# Reading an antibody interface with a PIN domain nuclease

A leucine in a target loop stands out at this site: it pairs backbone to backbone with the starting antibody's CDR-H3 while antibody side chains gather around it. The target is a PIN domain nuclease from Actinomycetes, and the binder is an antibody Fv. All structures and outcomes here are computed, so experiments might tell a different story.

Target sequence: MRLLVDSHVLLWLLYEPERIGPDAIRAIEQSESVAVSVASLWELTLKHRAGKLLPAPTELAEGIDALALDELPLLRRHVVAMRDVVLPHGDPFDAVLIAQAQSEARTFVTADRMLIASRYEAIDVRR

Starting design: VH: QITLKESGPTLVKPTQTLTLTCTFSGFSLSHSAVAMSWIRQPPGKALEWLALIYYDDETRNNPSLKSRLTVTKDTSKNQVVLTMTNMDPVDTATYYCARNPGFYSLNYWGQGTLVTVSS VL: DIQMTQSPSSLSTSVGDRVTITCRASQGIDTFLAWYQQKPGKAPKLLIYEADMLDSGVASRFSGSGSGTDFTFTISSLQPEDVATYFCQQYDDLPFTFGQGTKLEIK

Predicted complex (target, then binder):
């Protein structure tokens, strides 16, 4: 199984691993690949610049490398695929991550109950 | 398991300096991108954020109390210390320490300690 | 300072009822809002952060919504253990500020 984590799951992996449920830990450990999107780094960098997030982008990047997470670049095909993503509420970062997960045949990992309940396959990180 | 506990005097006289210690376990402030806050709650009133200290010793104080507050930490003892000068009866409150994860919300709290300021 | 105004200040309702509490910020705070539960003699417990993100271990009957200045906290079906005071807190700008609280009781 190849995984794609969202920005909150990344922060939990880096700084609050106790929040990750045992089933999610097993899925991560048994996966072929766990990726973080450049779009998630962009989102977190915006929050840091606004004073809303403690870790600096360089600390986030170092943590990603230390966990050996794969980087998923944001490509034209991901942006185009956003057109077909249907979500009840329009968070553009959620939409691009769903588009990337489908385009790259990755399973999305999130704590967001709305995304877990959606038509899109997702792993609940709390389980 | 993450735990936090406040300790210090429960009774101070007006004009005295209050020193409270928060002792924590289950995480470290020496390398982690988290912060620690102090919050108080006067009896029957709203919570008031006082100050925070980052893992790198940078601090932020509530502007209304700025000159009265000092926050320090001792990472070897897993402690954060609040010092508040010139105490007054209006400062009577339950004082809490709490952890800020990367998002500045307060996800772990100590039990709190009531400090009474009275002659 | 950003003032947080909660409504109602108290609420008495029945087990199984839907509960709604609102919080209004004196200026836009995007989604940088948290909700806490505080039982008598206890410290606050974080329930919701970023307006709608449920904290780990929090029951699914709790939810939040809103952005900007107007925020809503909901308990879908009130349980006896939910008797408490509920606070909102903004963390958009310093000093961080809290609502005055909503005391929730069962009839």
């Amino acid at each position: 199984m190849r995984l794609l984590v969202d920005s909150h799951v990344l922060l939990w992996l880096l700084y609050e691993p106790e929040r990750i449920g045992p089933d999610a830990i097993r899925a991560i450990e048994q996966s072929e690949s766990v990726a973080v999107s450049v779009a998630s780094l962009w989102e977190l960098t915006l929050k840091h610049r606004a004073g809303k997030l403690l870790p600096a982008p360089t600390e986030l990047a170092e943590g990603i490398d230390a966990l050996a997470l794969d980087e998923l670049p944001l490509l034209r095909r991901h942006v185009v695929a956003m057109r077909d993503v249907v979500l009840p509420h329009g968070d553009p970062f959620d939409a691009v991550l769903i588009a990337q997960a489908q385009s790259e045949a990755r399973t999305f990992v999130t704590a967001d109950r709305m995304l877990i309940a959606s038509r899109y396959e997702a792993i609940d990180v709390r389980r | 398991q993450i735990t936090l506990k406040e300790s210090g005097p429960t009774l101070v006289k007006p004009t005295q300096t209050l020193t409270l210690t928060c002792t924590f376990s289950g995480f470290s402030l020496s390398h982690s991108a988290v912060a620690m806050s102090w919050i108080r709650q006067p009896p029957g009133k709203a919570l008031e954020w006082l100050a925070l200290i980052y893992y790198d010793d940078e601090t932020r104080n509530n502007p209304s109390l700025k000159s009265r507050l000092t926050v320090t930490k001792d990472t070897s003892k897993n402690q954060v210390v609040l010092t508040m000068t010139n105490m007054d009866p209006v400062d009577t409150a339950t004082y809490y320490c709490a952890r800020n994860p990367g998002f500045y919300s307060l996800n772990y709290w100590g039990q709190g300690t009531l400090v009474t300021v009275s002659s | 300072d950003i003032q947080m105004t909660q409504s109602p200040s108290s609420l008495s309702t029945s087990v199984g009822d839907r509960v709604t509490i609102t919080c209004r910020a004196s200026q836009g705070i995007d989604t940088f809002l948290a909700w806490y539960q505080q039982k008598p003699g206890k410290a606050p417990k974080l329930l919701i952060y970023e307006a709608d993100m449920l904290d780990s271990g929090v029951a699914s009957r709790f939810s939040g919504s809103g952005s900007g200045t107007d925020f809503t906290f909901t308990i879908s079906s009130l349980q006896p253990e939910d008797v408490a005071t509920y606070f909102c807190q903004q963390y958009d700008d310093l000093p961080f500020t809290f609502g005055q609280g909503t005391k929730l009781e069962i009839k």

HC and LC mark the antibody's heavy and light chains, each numbered sequentially. Every step is compared with the reference, the best design so far.

## Step 1

Problem: What happens when HC Gly102Lys puts a long, positive side chain into CDR-H3?

Solution: Predicted binding is much weaker. This glycine makes the backbone hydrogen bond with target Leu54. The variant cannot be placed reliably, but a charge may be unwelcome among the target's nearby leucines.

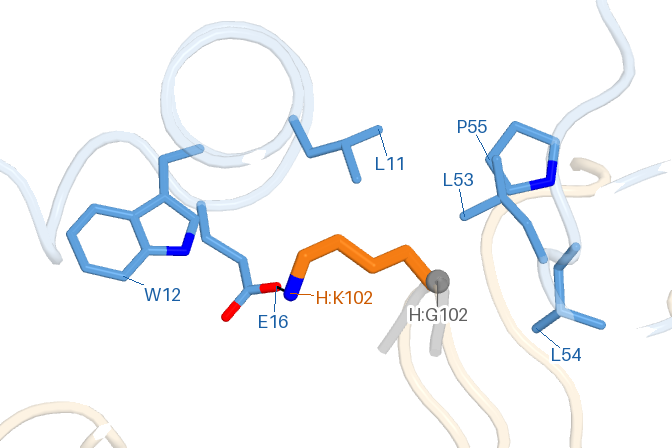
HC Gly102Lys is shown with the old residue gray, the new orange, and target Leu11, Leu53 and Leu54 among those in blue. Here and below, any dashes link polar atoms that lie close in one sampled model; some don't hold up in repeat predictions, and the text doesn't count them.

## Step 2

Problem: How does a negative charge fare, in the CDR-H3 pair HC Gly102Glu + HC Asn107Gln?

Solution: The modelled interaction gets weaker. In the reference, HC Asn107 hydrogen-bonds to target Glu16. The new arrangement is uncertain: glutamate might repel that acid, or the longer glutamine might spoil the bond.

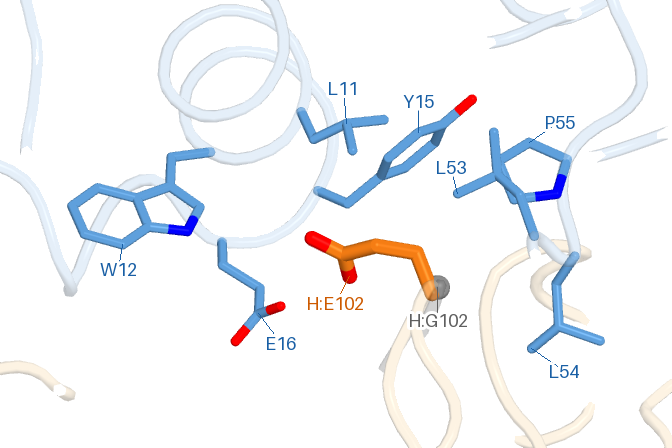
HC Gly102Glu appears with target Tyr15, Glu16 and Leu54.

## Step 3

Problem: What follows from LC Phe32Asn + LC Asp55Gln, in CDR-L1 and CDR-L2?

Solution: By the model, this design is far less likely to bind. The phenylalanine rests against target Lys52, and the aspartate forms a salt bridge with target Arg19. No dependable structure emerges, and either substitution could be responsible.

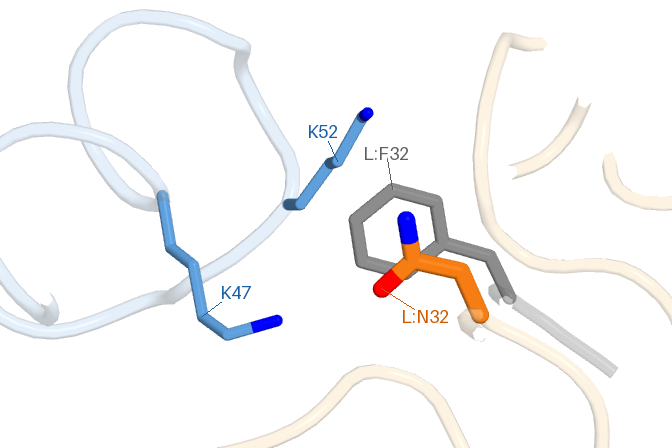
LC Phe32Asn is drawn with target Lys47 and Lys52.

## Step 4

Problem: What do aliphatic side chains bring to CDR-H3 and CDR-L2, with HC Gly102Leu + LC Met53Ile?

Solution: Predicted binding is stronger, and both substitutions enter the reference. HC Leu102 keeps the backbone bond to target Leu54 and adds packing against target Leu11, Tyr15 and Pro55. LC Ile53 touches target His8, as methionine does.

Elsewhere, HC Tyr55 and LC Glu50 lose hydrogen bonds to target Glu59 and His8, respectively, and HC Arg99 loses its salt bridge to target Glu18. Covering nonpolar surface plausibly outweighs these losses, though neither substitution is tested alone.

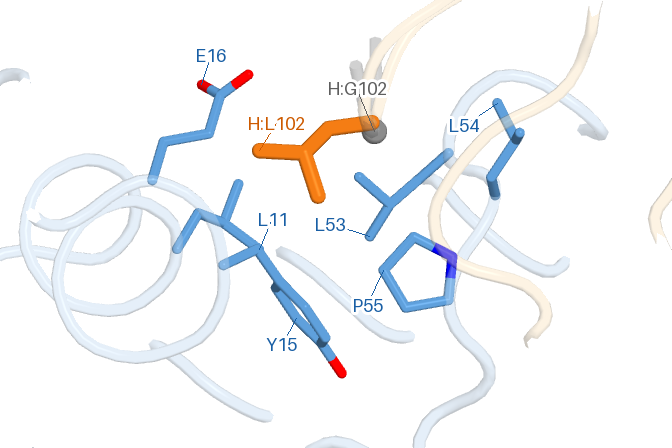
HC Gly102Leu is shown with target Leu11, Tyr15 and Pro55.

## Step 5

Problem: How does the design respond to HC Tyr104Asp + LC Asp55Gln, adding an acid to CDR-H3 and removing one from CDR-L2?

Solution: The pair is predicted to be severely damaging. It removes a ring lying against target Lys52 and Leu54, along with the charge facing target Arg19. The resulting geometry is too uncertain to say which loss matters.

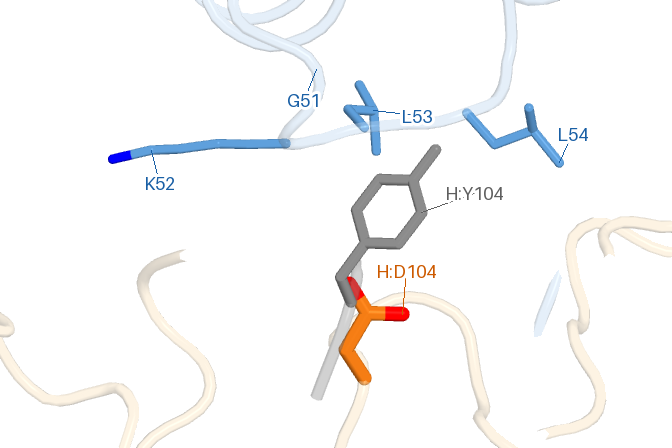
HC Tyr104Asp appears with target Lys52 and Leu54.

## Step 6

Problem: What about HC Ser32Lys + LC Asp55Gln, which brings CDR-H1 into play?

Solution: The modelled interaction gets much weaker. HC Ser32 hydrogen-bonds to target Glu59. Lysine could attract that acid in principle, but may be too long for the space. With no trustworthy placement and a second substitution present, this remains conjecture.

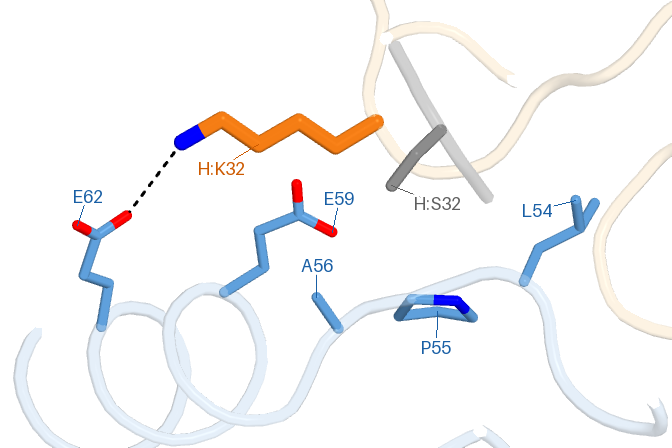
HC Ser32Lys is drawn with target Pro55, Ala56 and Glu59.

## Step 7

Problem: What does HC Leu102His do on its own?

Solution: It makes predicted binding weaker. Leucine fits against target Leu11, Tyr15 and Pro55. Histidine's position is unresolved, but its flat, polar ring probably suits this greasy patch less well.

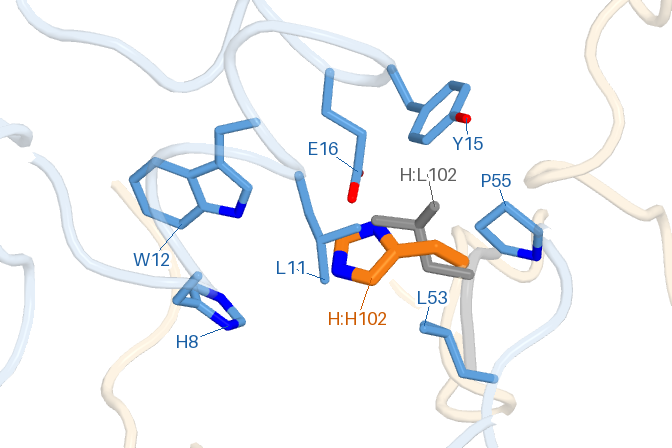
HC Leu102His is shown with target Leu11, Tyr15 and Pro55.

## Step 8

Problem: How do the acidic substitutions LC Ser56Asp + LC Asp92Glu fare in CDR-L2 and CDR-L3?

Solution: Binding becomes far less likely, by the model. LC Ser56 touches target Arg19, while LC Asp92 holds target Lys52 through a salt bridge and a backbone hydrogen bond. Acids look reasonable beside these bases, and without a reliable structure the result stays unexplained.

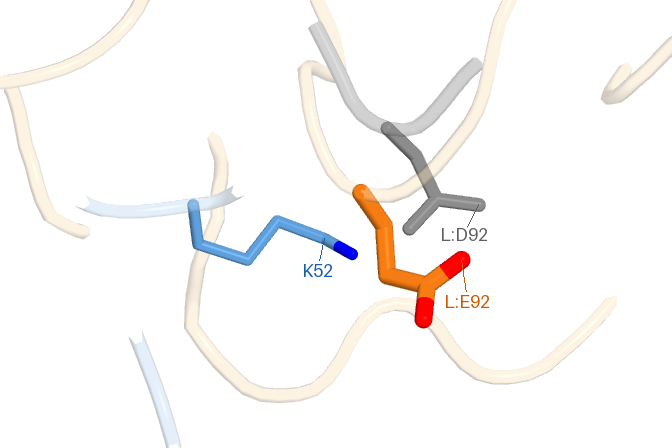
LC Asp92Glu appears with target Lys52.

## Step 9

Problem: What happens when LC Phe32Asn comes alone?

Solution: It is predicted to be advantageous and joins the reference. Asparagine still contacts target Lys52, and HC Phe103 gains packing against target Lys47. A small polar group may suit these lysines better than a phenyl ring. Suspicion for step 3 therefore shifts toward LC Asp55Gln, although the reference has changed in between.

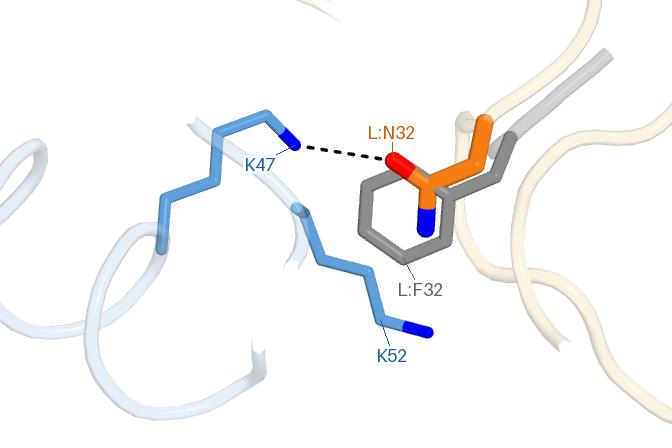
LC Phe32Asn is shown with target Lys47 and Lys52.

## Step 10

Problem: What comes of exchanging a CDR-H3 proline for an aromatic residue, HC Pro101Phe?

Solution: The modelled interaction gets much stronger, making this the reference. Proline only grazes target Glu16, whereas phenylalanine lies against both it and target Tyr15. HC Ser32 gains hydrogen bonds to the backbone of target Ala56 and, through its own backbone, to target Glu59. HC Tyr104 reaches target Gly51.

The ring may fill spare room, and removing proline may let the loop settle. The gain comes despite losing the contact of HC Phe103 with target Lys47 and the salt bridge from LC Asp55 to target Arg19.

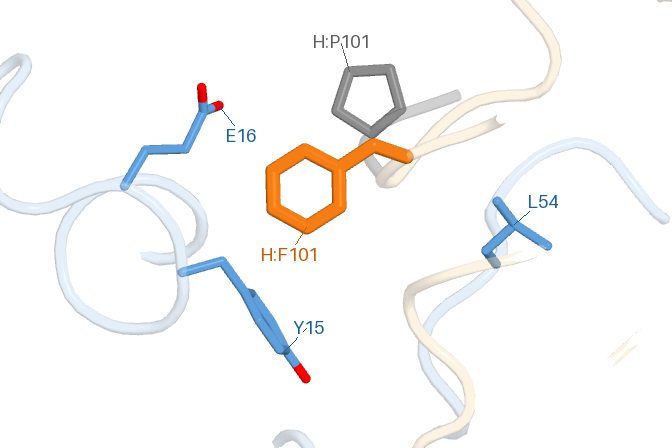
HC Pro101Phe is drawn with target Tyr15 and Glu16.

## Step 11

Problem: What is the effect of HC His31Thr in CDR-H1?

Solution: Predicted binding is essentially unchanged, so the reference stays. Histidine merely brushes target Tyr15 and Glu59, and threonine brushes only the latter, suggesting a peripheral position. The LC Asp55 salt bridge returns without evident benefit.

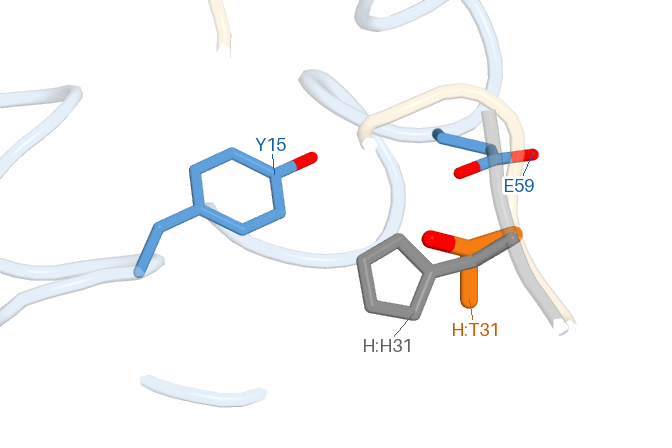
HC His31Thr appears with target Tyr15 and Glu59.

## Step 12

Problem: What do further rings in CDR-H1 and CDR-H3 do, with HC Ser32Phe + HC Asn100Tyr?

Solution: They are predicted to be highly damaging. Phenylalanine contacts target Tyr15, Pro55 and Glu59 but gives up serine's hydrogen bonds to target Ala56 and Glu59. HC residue 100 hardly reaches target Leu54 in either form.

HC Ala33 also parts from target Tyr15, and LC Tyr49 loses its hydrogen bond to target Arg19. New contacts with target Lys47 and a restored LC Asp55 salt bridge do not compensate. Losing the serine is a plausible cause, though it is not isolated.

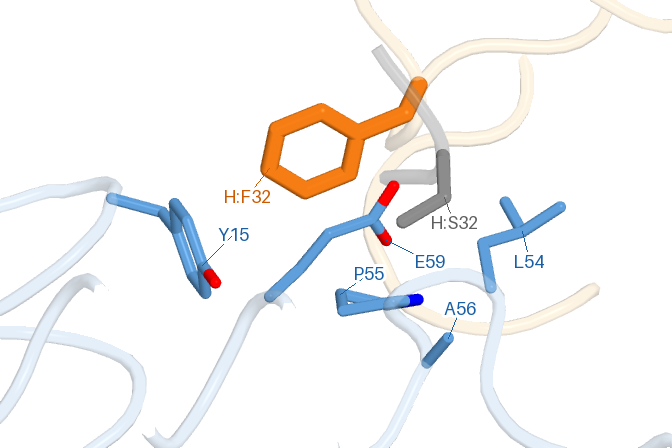
HC Ser32Phe is shown with target Tyr15, Pro55, Ala56 and Glu59.

## Step 13

Problem: Where does HC Leu102Ile + LC Leu54Tyr, in CDR-H3 and CDR-L2, leave the design?

Solution: The pair is predicted to be tolerated, with no clear gain, and is not carried forward. Isoleucine keeps leucine's contacts and adds target Leu11 and Glu16. LC Tyr54 retains a backbone hydrogen bond to target Arg19 and reaches target Arg113 and Arg126. Extra contacts need not mean stronger predicted binding.

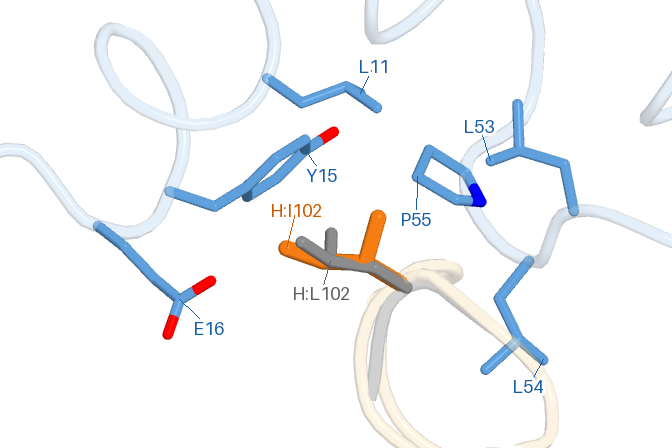
HC Leu102Ile is drawn with target Leu11, Tyr15, Glu16 and Pro55.

## Step 14

Problem: What results from HC His31Thr + HC Tyr104Pro, which places a proline in CDR-H3?

Solution: The design is more likely to bind, by the model, and both substitutions are kept. HC Thr31 only skims target Glu59. Proline preserves packing against target Lys52 and Leu54 but leaves target Gly51, whose backbone now accepts a hydrogen bond from HC Arg60. HC Tyr54 loses contact with target Leu54.

Since HC His31Thr alone changes little, the proline probably drives the gain, perhaps by stiffening the loop.

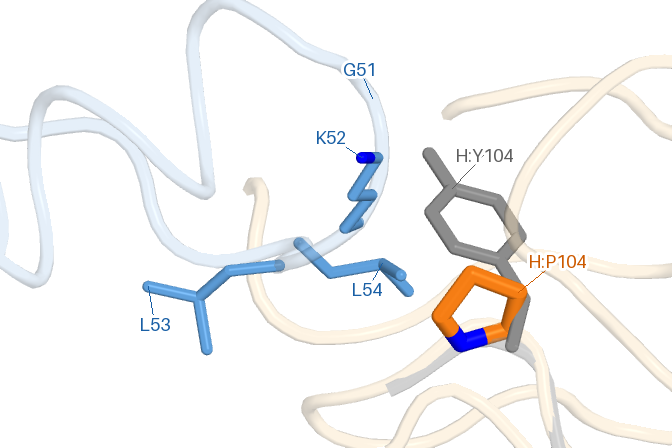
HC Tyr104Pro appears with target Gly51, Lys52 and Leu54.

## The resulting design

The best design overall comes from step 14, with a confidently modelled interface and much stronger predicted binding than the start. It carries HC His31Thr + Pro101Phe + Gly102Leu + Tyr104Pro and LC Phe32Asn + Met53Ile.

Final design: VH: QITLKESGPTLVKPTQTLTLTCTFSGFSLSTSAVAMSWIRQPPGKALEWLALIYYDDETRNNPSLKSRLTVTKDTSKNQVVLTMTNMDPVDTATYYCARNFLFPSLNYWGQGTLVTVSS VL: DIQMTQSPSSLSTSVGDRVTITCRASQGIDTNLAWYQQKPGKAPKLLIYEADILDSGVASRFSGSGSGTDFTFTISSLQPEDVATYFCQQYDDLPFTFGQGTKLEIK

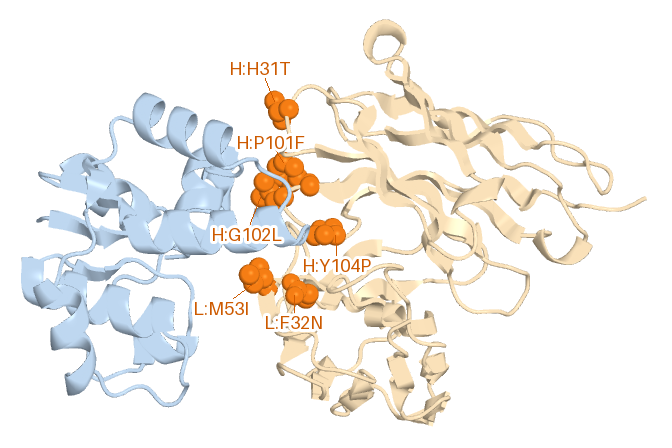
The whole complex shows the target in pale blue, the binder in pale orange and side chains that differ from the start as orange spheres.

What does this target want? The predictions favor a nonpolar CDR-H3: phenylalanine at HC 101 beside target Glu16, and leucine or isoleucine at HC 102, covering target Tyr15 and Pro55 while its backbone pairs with target Leu54. HC Phe103, never varied, lies against target His8, Leu11 and Leu53, and proline suits HC 104.

Around this core they favor small polar residues, with HC Ser32 bonding to target Ala56 and Glu59, and LC Asn32 beside target Lys52. The acids LC Glu50 and Asp92 meet target Lys47 and Lys52, respectively.

They disfavor lysine or histidine at HC 102. On the less certain evidence of paired substitutions, they also discourage acids at HC 102 or 104, bulk at HC 32, LC Asp55Gln, and LC Ser56Asp + LC Asp92Glu.